Researcher: An aspartate near the end of a helix, reached by both antibody chains, marks this site on an alkylhydroperoxidase AhpD family core domain-containing protein from Clostridia.

The target is: MNKGETLLNQLAEGKVLLQKELPEAMTKFQELHDTILKDGKLSVRQKRLIGLGMALVLKCDYCIAIHLKAIKDMGIGFDEVLEVCSMAMLMHGGPGFAYSTLVARLWNEI

The starting antibody Fv is: VH: EVQLVESGGGLVQPGGSLKLSCAASGFTFSDSFMNWVRQAPGKGLEWVARIQIKSNSYDTYYADSVKDRFTISRDDSKNTAYLQMNNLKTEDTAVYYCARAILDGGRYFDYWGQGTLVTVSS VL: QTVVTQEPSLTVSPGGTVTLTCGSSTGAITASNVANWVQQKPGQAPRGLIGSSGKKVSGTPARFSGSLLGGKAALTLSGVQPEDEAEYYCLLLRTKKDVFGGGTKLTVL

Modelled complex:
């Protein structure tokens, strides 16, 4: 299994376990997620790209993988993802570059 | 007036080949994902294939039931999508629709053609 | 591998309210799992109805709304009209393959 599939599978498995042990908290978190990820003044497309940028700066491999999955499922092109990476490089320097290489790897794996 | 017009359907024997065309007008074809969706007689809709746009490197995707037998393609200069169907089987008998999918806040299907019938029988 | 499940049929009186649901065999449908709705009237080609995030396709009447409900995608018709008698397909969008549900036949009596 490649790294992208591994990250997504591990996240999904952990989420099931957390749902069993923290059902109220996990339900509220899912409700928050679903409330925010609707079209508003910013579209869902824009919110997903912003979320990817935040995930890059936070250095969260799982967050990067799940955001890329959603972005790819929506049909957003790699050229737009690379513009998000360029913003992360501007704001975060070397680590922004390093995690942009992870984005490039995961894009072909998920 | 968005229009999608499928052509190339017909009667073919098992193992045969057929090429479907989808002629598009009334929109910027090169900005739209193109899909083939089929419907067997009396059955529901089954997604068959998708071809994406230049910014997605024209990536193609297929349903498992048709993978390695069908090839989706597009010619942006002719505003036309194609479905090359090889090694046809009786279970491929269906009306084949082409459908536009656009990205506007999210990916979604909006306009469909009227379909072209493909019959695979001995 | 993913199976998309819809009610096979539903009946509603004109002017009534009905909710169609769409579930996935691989987990809850959330804002992370894009779903579309497609309408097909008898003898006609399908048409897009509701897109991602509940956005209406151009020409979709206001009485149609898309939402998430208890881990499923939901299509609600409020003030159903006789012309709404049709088959309604849920479509889950994924990078590698898109998956249609089996369809719900809506009868307006």

Modeller: All structures and binding effects here come from computer prediction, not measurement. Numbering is sequential along each chain. HC and LC mark the antibody's heavy and light chains, and unlabelled residues are the target's.

Researcher: LC Val34 grazes Met74, and LC Arg94 lies near the like-charged Lys69. Is LC Val34→Tyr with LC Arg94→Lys favourable for binding?

Modeller: Unfavourable, as predicted, so the start remains the baseline. No reliable pose emerges. Tyrosine may be too bulky, and lysine keeps the positive charge, but their effects can't be separated.

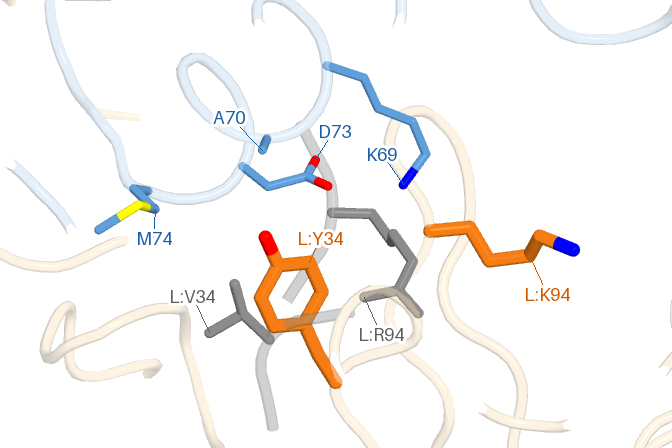
LC Val34→Tyr and LC Arg94→Lys near Lys69, Asp73 and Met74, with old side chains gray, new ones orange and target residues blue. In every panel, a dashed line is a polar contact in that particular model; the text counts only contacts that most of the models share.

Researcher: LC Ser32, in CDR-L1, hydrogen-bonds to His33. How does LC Ser32→Asp alter recognition?

Modeller: Predicted recognition improves, making this the baseline. The aspartate keeps that bond, packs against His33 and Ile66, and forms a salt bridge with Arg48. Pairing those charges probably explains the gain.

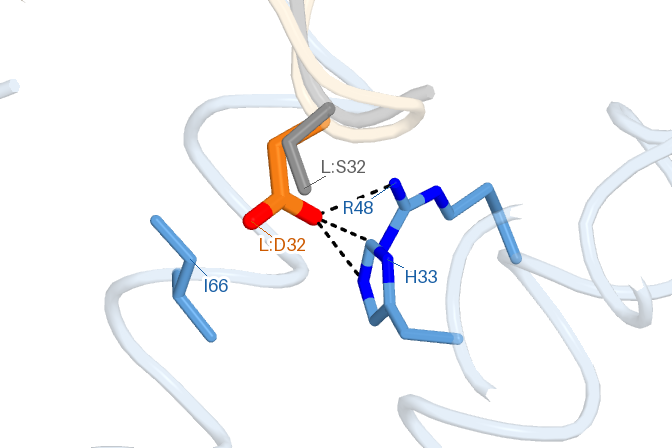
LC Ser32→Asp with His33, Arg48 and Ile66.

Researcher: LC Thr95, in CDR-L3, hydrogen-bonds to Lys72 and Asp73 and rests against Lys72. Would LC Thr95→Ser with the reversal LC Asp32→Ser bind better or worse?

Modeller: Far worse in the prediction, with no dependable pose. The reversal removes Arg48's charge partner. Since the start docks with serine there, losing threonine's methyl group probably hurts too.

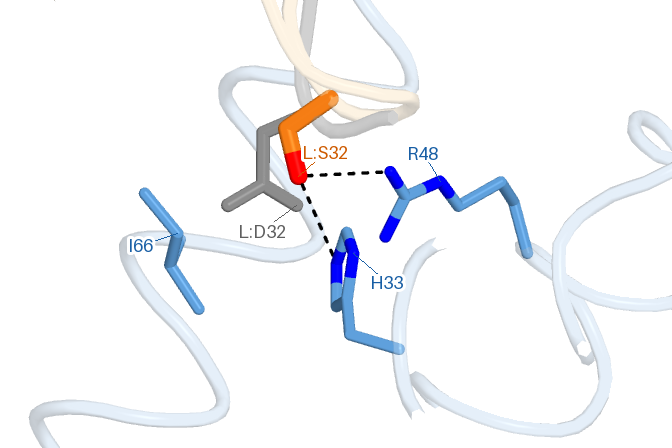
LC Asp32→Ser with His33, Arg48 and Ile66.

Researcher: HC Arg107, in CDR-H3, bonds to Asp73's backbone and lies against Met74, while LC Leu93 brushes Asp73. Is HC Arg107→Met with LC Leu93→Ser favourable?

Modeller: It is predicted to be strongly unfavourable, and the docking is uncertain. Methionine cannot donate arginine's side-chain hydrogen bond, and serine may support CDR-L3 less well. Either could be responsible.

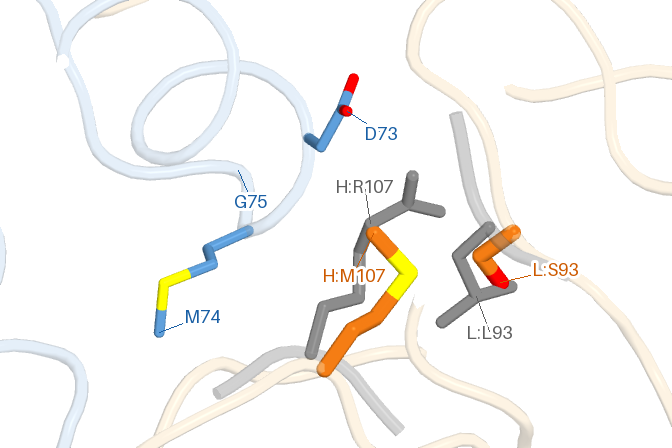
HC Arg107→Met and LC Leu93→Ser near Asp73, Met74 and Gly75.

Researcher: LC Ala31 nestles against Asp34 and Leu37, its backbone bonding to Asp34 and Arg48. What does LC Ala31→Val do to recognition?

Modeller: Modelled recognition worsens sharply, leaving no trustworthy pose. A branched side chain may push the loop too far out to make those backbone bonds.

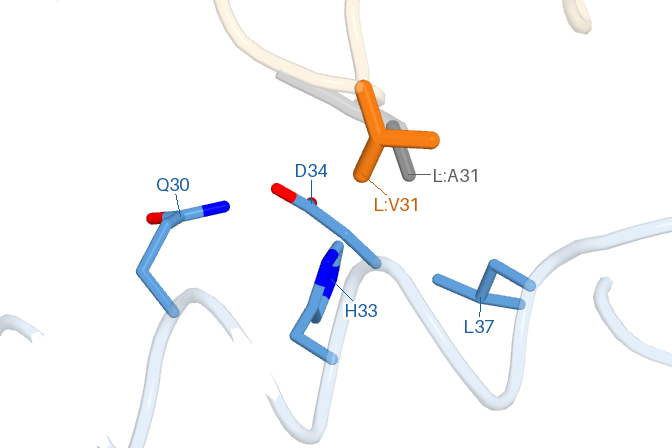
LC Ala31→Val among Gln30, His33, Asp34 and Leu37.

Researcher: Would LC Asp32→Glu, at the contact with His33, Arg48 and Ile66, bind better or worse?

Modeller: Much worse, by prediction, and without a settled pose. The charge is the same, so the extra methylene probably misplaces the carboxylate or crowds its neighbours.

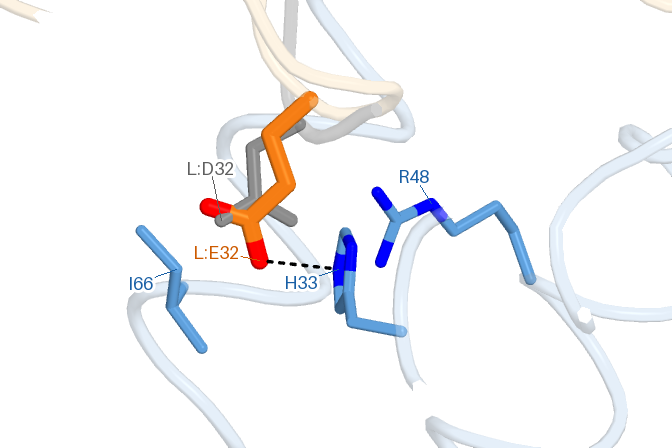
LC Asp32→Glu with His33, Arg48 and Ile66.

Researcher: LC Ala31→Gly with LC Thr95→Ser trims the residues touching Asp34 and Leu37, and Lys72 and Asp73, respectively. Is that favourable?

Modeller: The computed effect is highly unfavourable, and the placement is unresolved. Each change removes a methyl group, possibly costing packing, and glycine may also loosen CDR-L1.

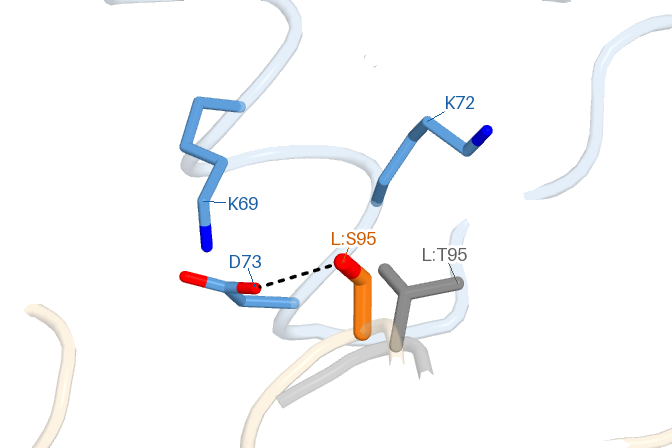
LC Thr95→Ser beside Lys69, Lys72 and Asp73.

Researcher: How does LC Ala31→Ile, at that same contact with Asp34 and Leu37, alter recognition?

Modeller: Predicted recognition worsens, though less drastically than with valine. No pose is reliable. Crowding is again plausible, but size alone doesn't explain their order.

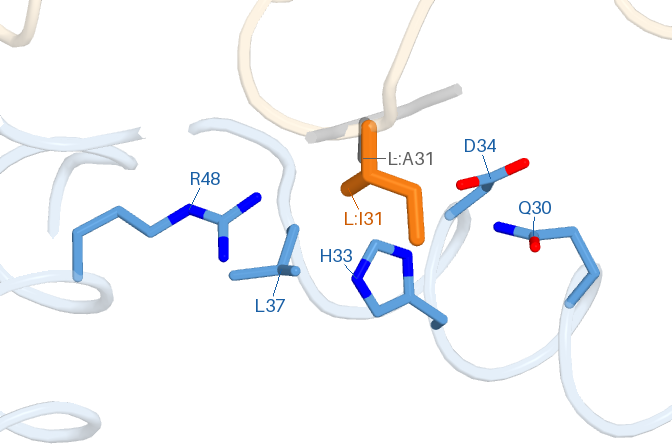
LC Ala31→Ile laid onto the baseline's pose, near Asp34, Leu37 and Arg48.

Researcher: LC Arg94 now only skims Asp73. Would LC Arg94→Ser, with LC Ala31→Gly beside Asp34 and Leu37, bind better or worse?

Modeller: Far worse than the baseline is the prediction, with no clear docking. Glycine recurs in two poor variants, which casts suspicion on it without isolating it.

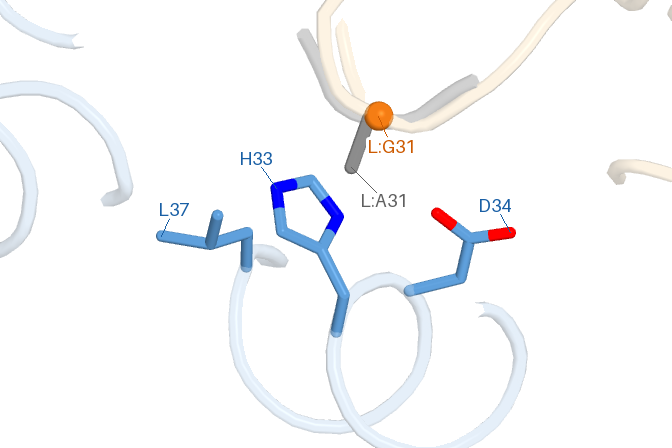
LC Ala31→Gly with His33, Asp34 and Leu37.

Researcher: HC Tyr108, in CDR-H3, has no consistent target contact. Is HC Tyr108→Leu favourable together with LC Arg94→Tyr, next to Asp73?

Modeller: Favourable, as modelled, and both enter the baseline. The leucine makes no lasting contact, and the tyrosine just brushes Asp73. LC Ser53 gains a backbone-to-backbone bond with Asp39, while LC Asp32 loses its His33 packing and LC Thr95 its bonds to the Lys72 and Asp73 backbones. Removing positive charge near Lys69 or resettling the loops might help, but neither change can take sole credit.

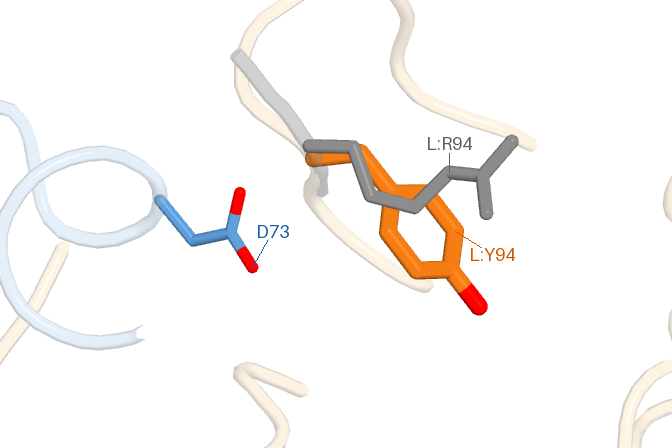
LC Arg94→Tyr beside Asp73.

Researcher: HC Asn56, in CDR-H2, bonds to Gly75's backbone, and LC Asp32 still meets His33, Arg48 and Ile66. How do HC Asn56→Asp and LC Asp32→Thr together affect recognition?

Modeller: It deteriorates greatly in the prediction, with no credible pose. Threonine cannot form the salt bridge, and aspartate lacks asparagine's hydrogen-bond donor, so both may contribute.

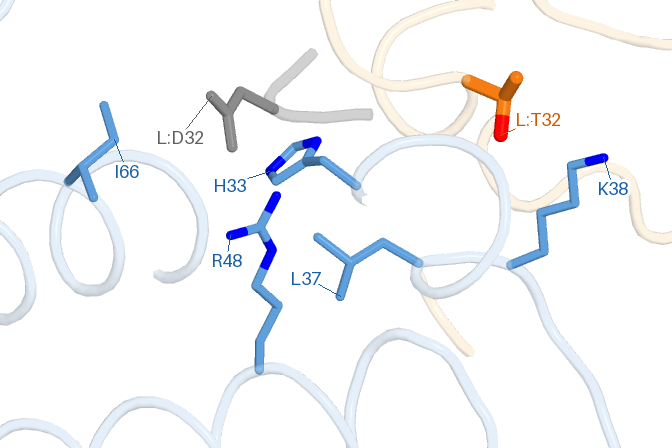
LC Asp32→Thr laid onto the baseline's pose, near His33, Arg48 and Ile66.

Researcher: LC Ala35, in CDR-L1, has no regular contact with the target. Would LC Ala35→Val bind better or worse?

Modeller: Better, as computed, so it joins the baseline. Valine makes no steady contact either, but LC Thr95 regains its bond to Asp73's backbone. The benefit may be indirect, through firmer packing within the antibody.

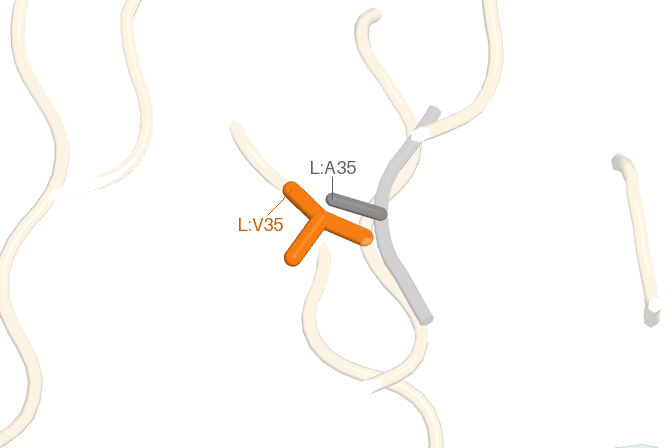
LC Ala35→Val, with no target residue close enough to draw.

Researcher: LC Tyr94 lightly touches Lys69 and Asp73. Is LC Tyr94→Ser favourable or unfavourable?

Modeller: Neither; it looks neutral in the prediction, and tyrosine stays. Serine brushes the same residues, so the ring seems dispensable. That also points towards glycine as the problem in the earlier pairing with this serine.

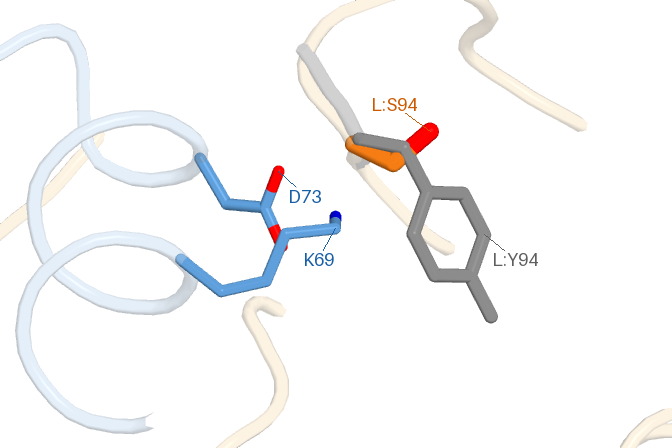
LC Tyr94→Ser near Lys69 and Asp73.

Researcher: HC Gly105, in CDR-H3, grazes Val44, Arg45 and Met74. How does HC Gly105→Asp alter recognition?

Modeller: Predicted recognition is essentially unchanged, and glycine stays. The aspartate finds no stable partner, even with Arg45 nearby. LC Ser53 loses its bonds to Asp39 and its packing against Val44, suggesting these aren't essential.

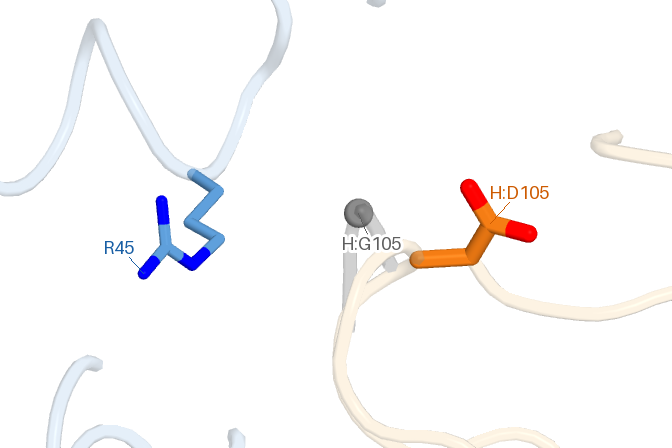
HC Gly105→Asp near Arg45.

Researcher: HC Ser55, in CDR-H2, only just reaches Gly77 and Asp79. Would HC Ser55→Ala bind better or worse?

Modeller: About the same is expected, so the baseline holds. Alanine keeps both glancing contacts, although LC Thr95 loses its packing against Lys72. The serine hydroxyl apparently adds little.

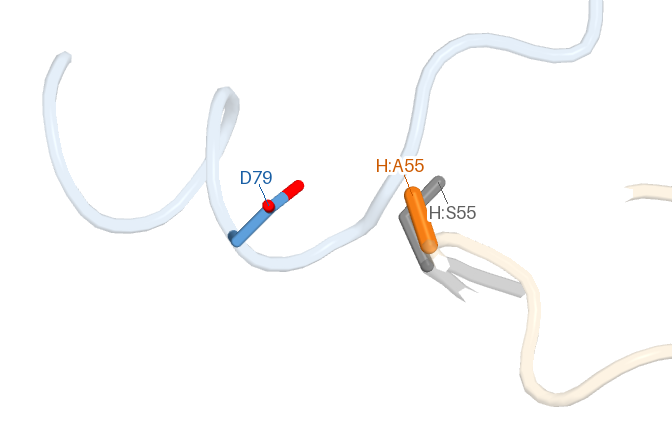
HC Ser55→Ala near Asp79.

Researcher: LC Ala31→Pro with LC Asp32→Ser changes the pair holding His33, Asp34, Leu37, Arg48 and Ile66. Is it favourable?

Modeller: Very unfavourable, as predicted. Proline packs against His33, Asp34 and Leu37 and keeps the backbone bond to Arg48, but loses the one to Asp34, presumably because it has no amide hydrogen. Serine hydrogen-bonds to Arg48 in place of the salt bridge. LC Thr30 also leaves Gln30, and LC Ser53 loses its Asp39 backbone bond and Val44 packing. Both changes could matter.

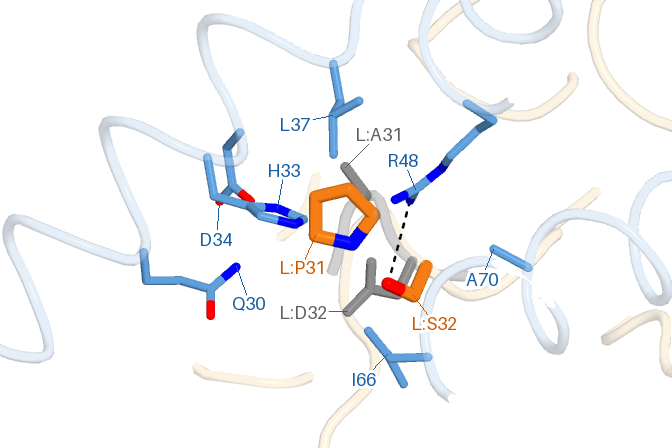
LC Ala31→Pro and LC Asp32→Ser with His33, Asp34, Leu37, Arg48 and Ile66.

Researcher: On this baseline, LC Ala31 still meets Asp34, Leu37 and Arg48, and LC Thr95 meets Lys72 and Asp73. How does LC Ala31→Gly with LC Thr95→Ser alter recognition here?

Modeller: Modelled recognition again worsens severely, with no dependable pose. The intervening gains apparently cannot offset trimming both side chains.

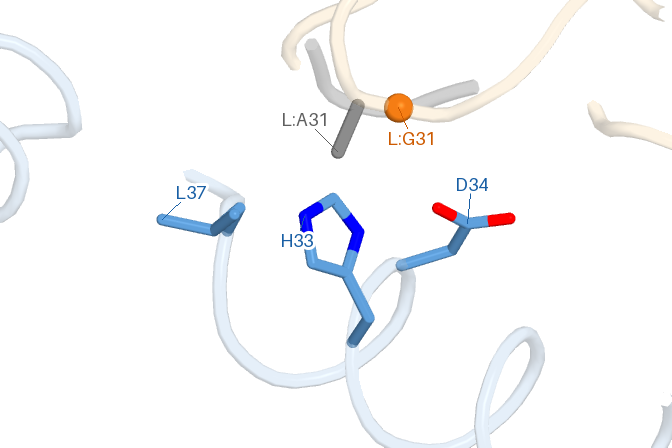
LC Ala31→Gly beside His33, Asp34 and Leu37.

Researcher: Which design comes out best overall?

Modeller: The one carrying HC Tyr108→Leu, LC Ser32→Asp, LC Ala35→Val and LC Arg94→Tyr. It is predicted to bind far better than the start, with a confidently modelled interface.

Its sequence is: VH: EVQLVESGGGLVQPGGSLKLSCAASGFTFSDSFMNWVRQAPGKGLEWVARIQIKSNSYDTYYADSVKDRFTISRDDSKNTAYLQMNNLKTEDTAVYYCARAILDGGRLFDYWGQGTLVTVSS VL: QTVVTQEPSLTVSPGGTVTLTCGSSTGAITADNVVNWVQQKPGQAPRGLIGSSGKKVSGTPARFSGSLLGGKAALTLSGVQPEDEAEYYCLLLYTKKDVFGGGTKLTVL

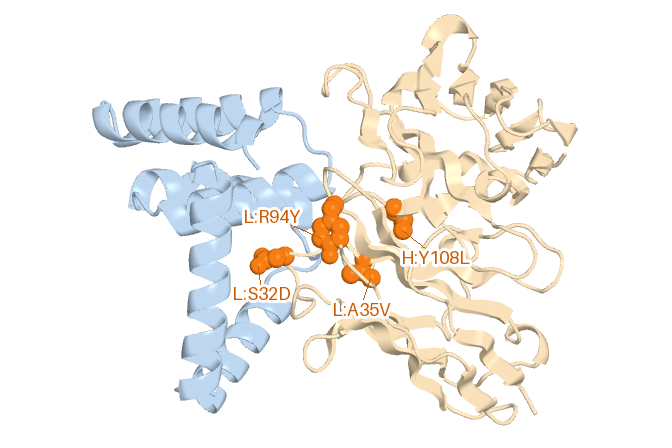
The final complex, with the target pale blue, the binder pale orange and side chains that differ from the start as orange spheres.

Researcher: What does this target want from a binder?

Modeller: The predictions favour a close-fitting CDR-L1. LC Ala31 supplies a small side chain against Asp34 and Leu37 and a backbone free to hydrogen-bond, while LC Asp32 offers a short acid to Arg48 and His33. Along Lys72 to Gly75, they favour keeping the hydrogen-bonding LC Thr95, HC Arg107 and HC Asn56, though each is changed only alongside another residue. HC Phe33 and LC Val34 add packing there, and LC Val35 seems to help from behind the interface.

HC positions 55 and 105 and LC position 94 tolerate the single changes tried. The predictions argue against branched side chains at LC position 31, and probably glycine or proline too, and against lengthening or neutralising the acid at LC position 32.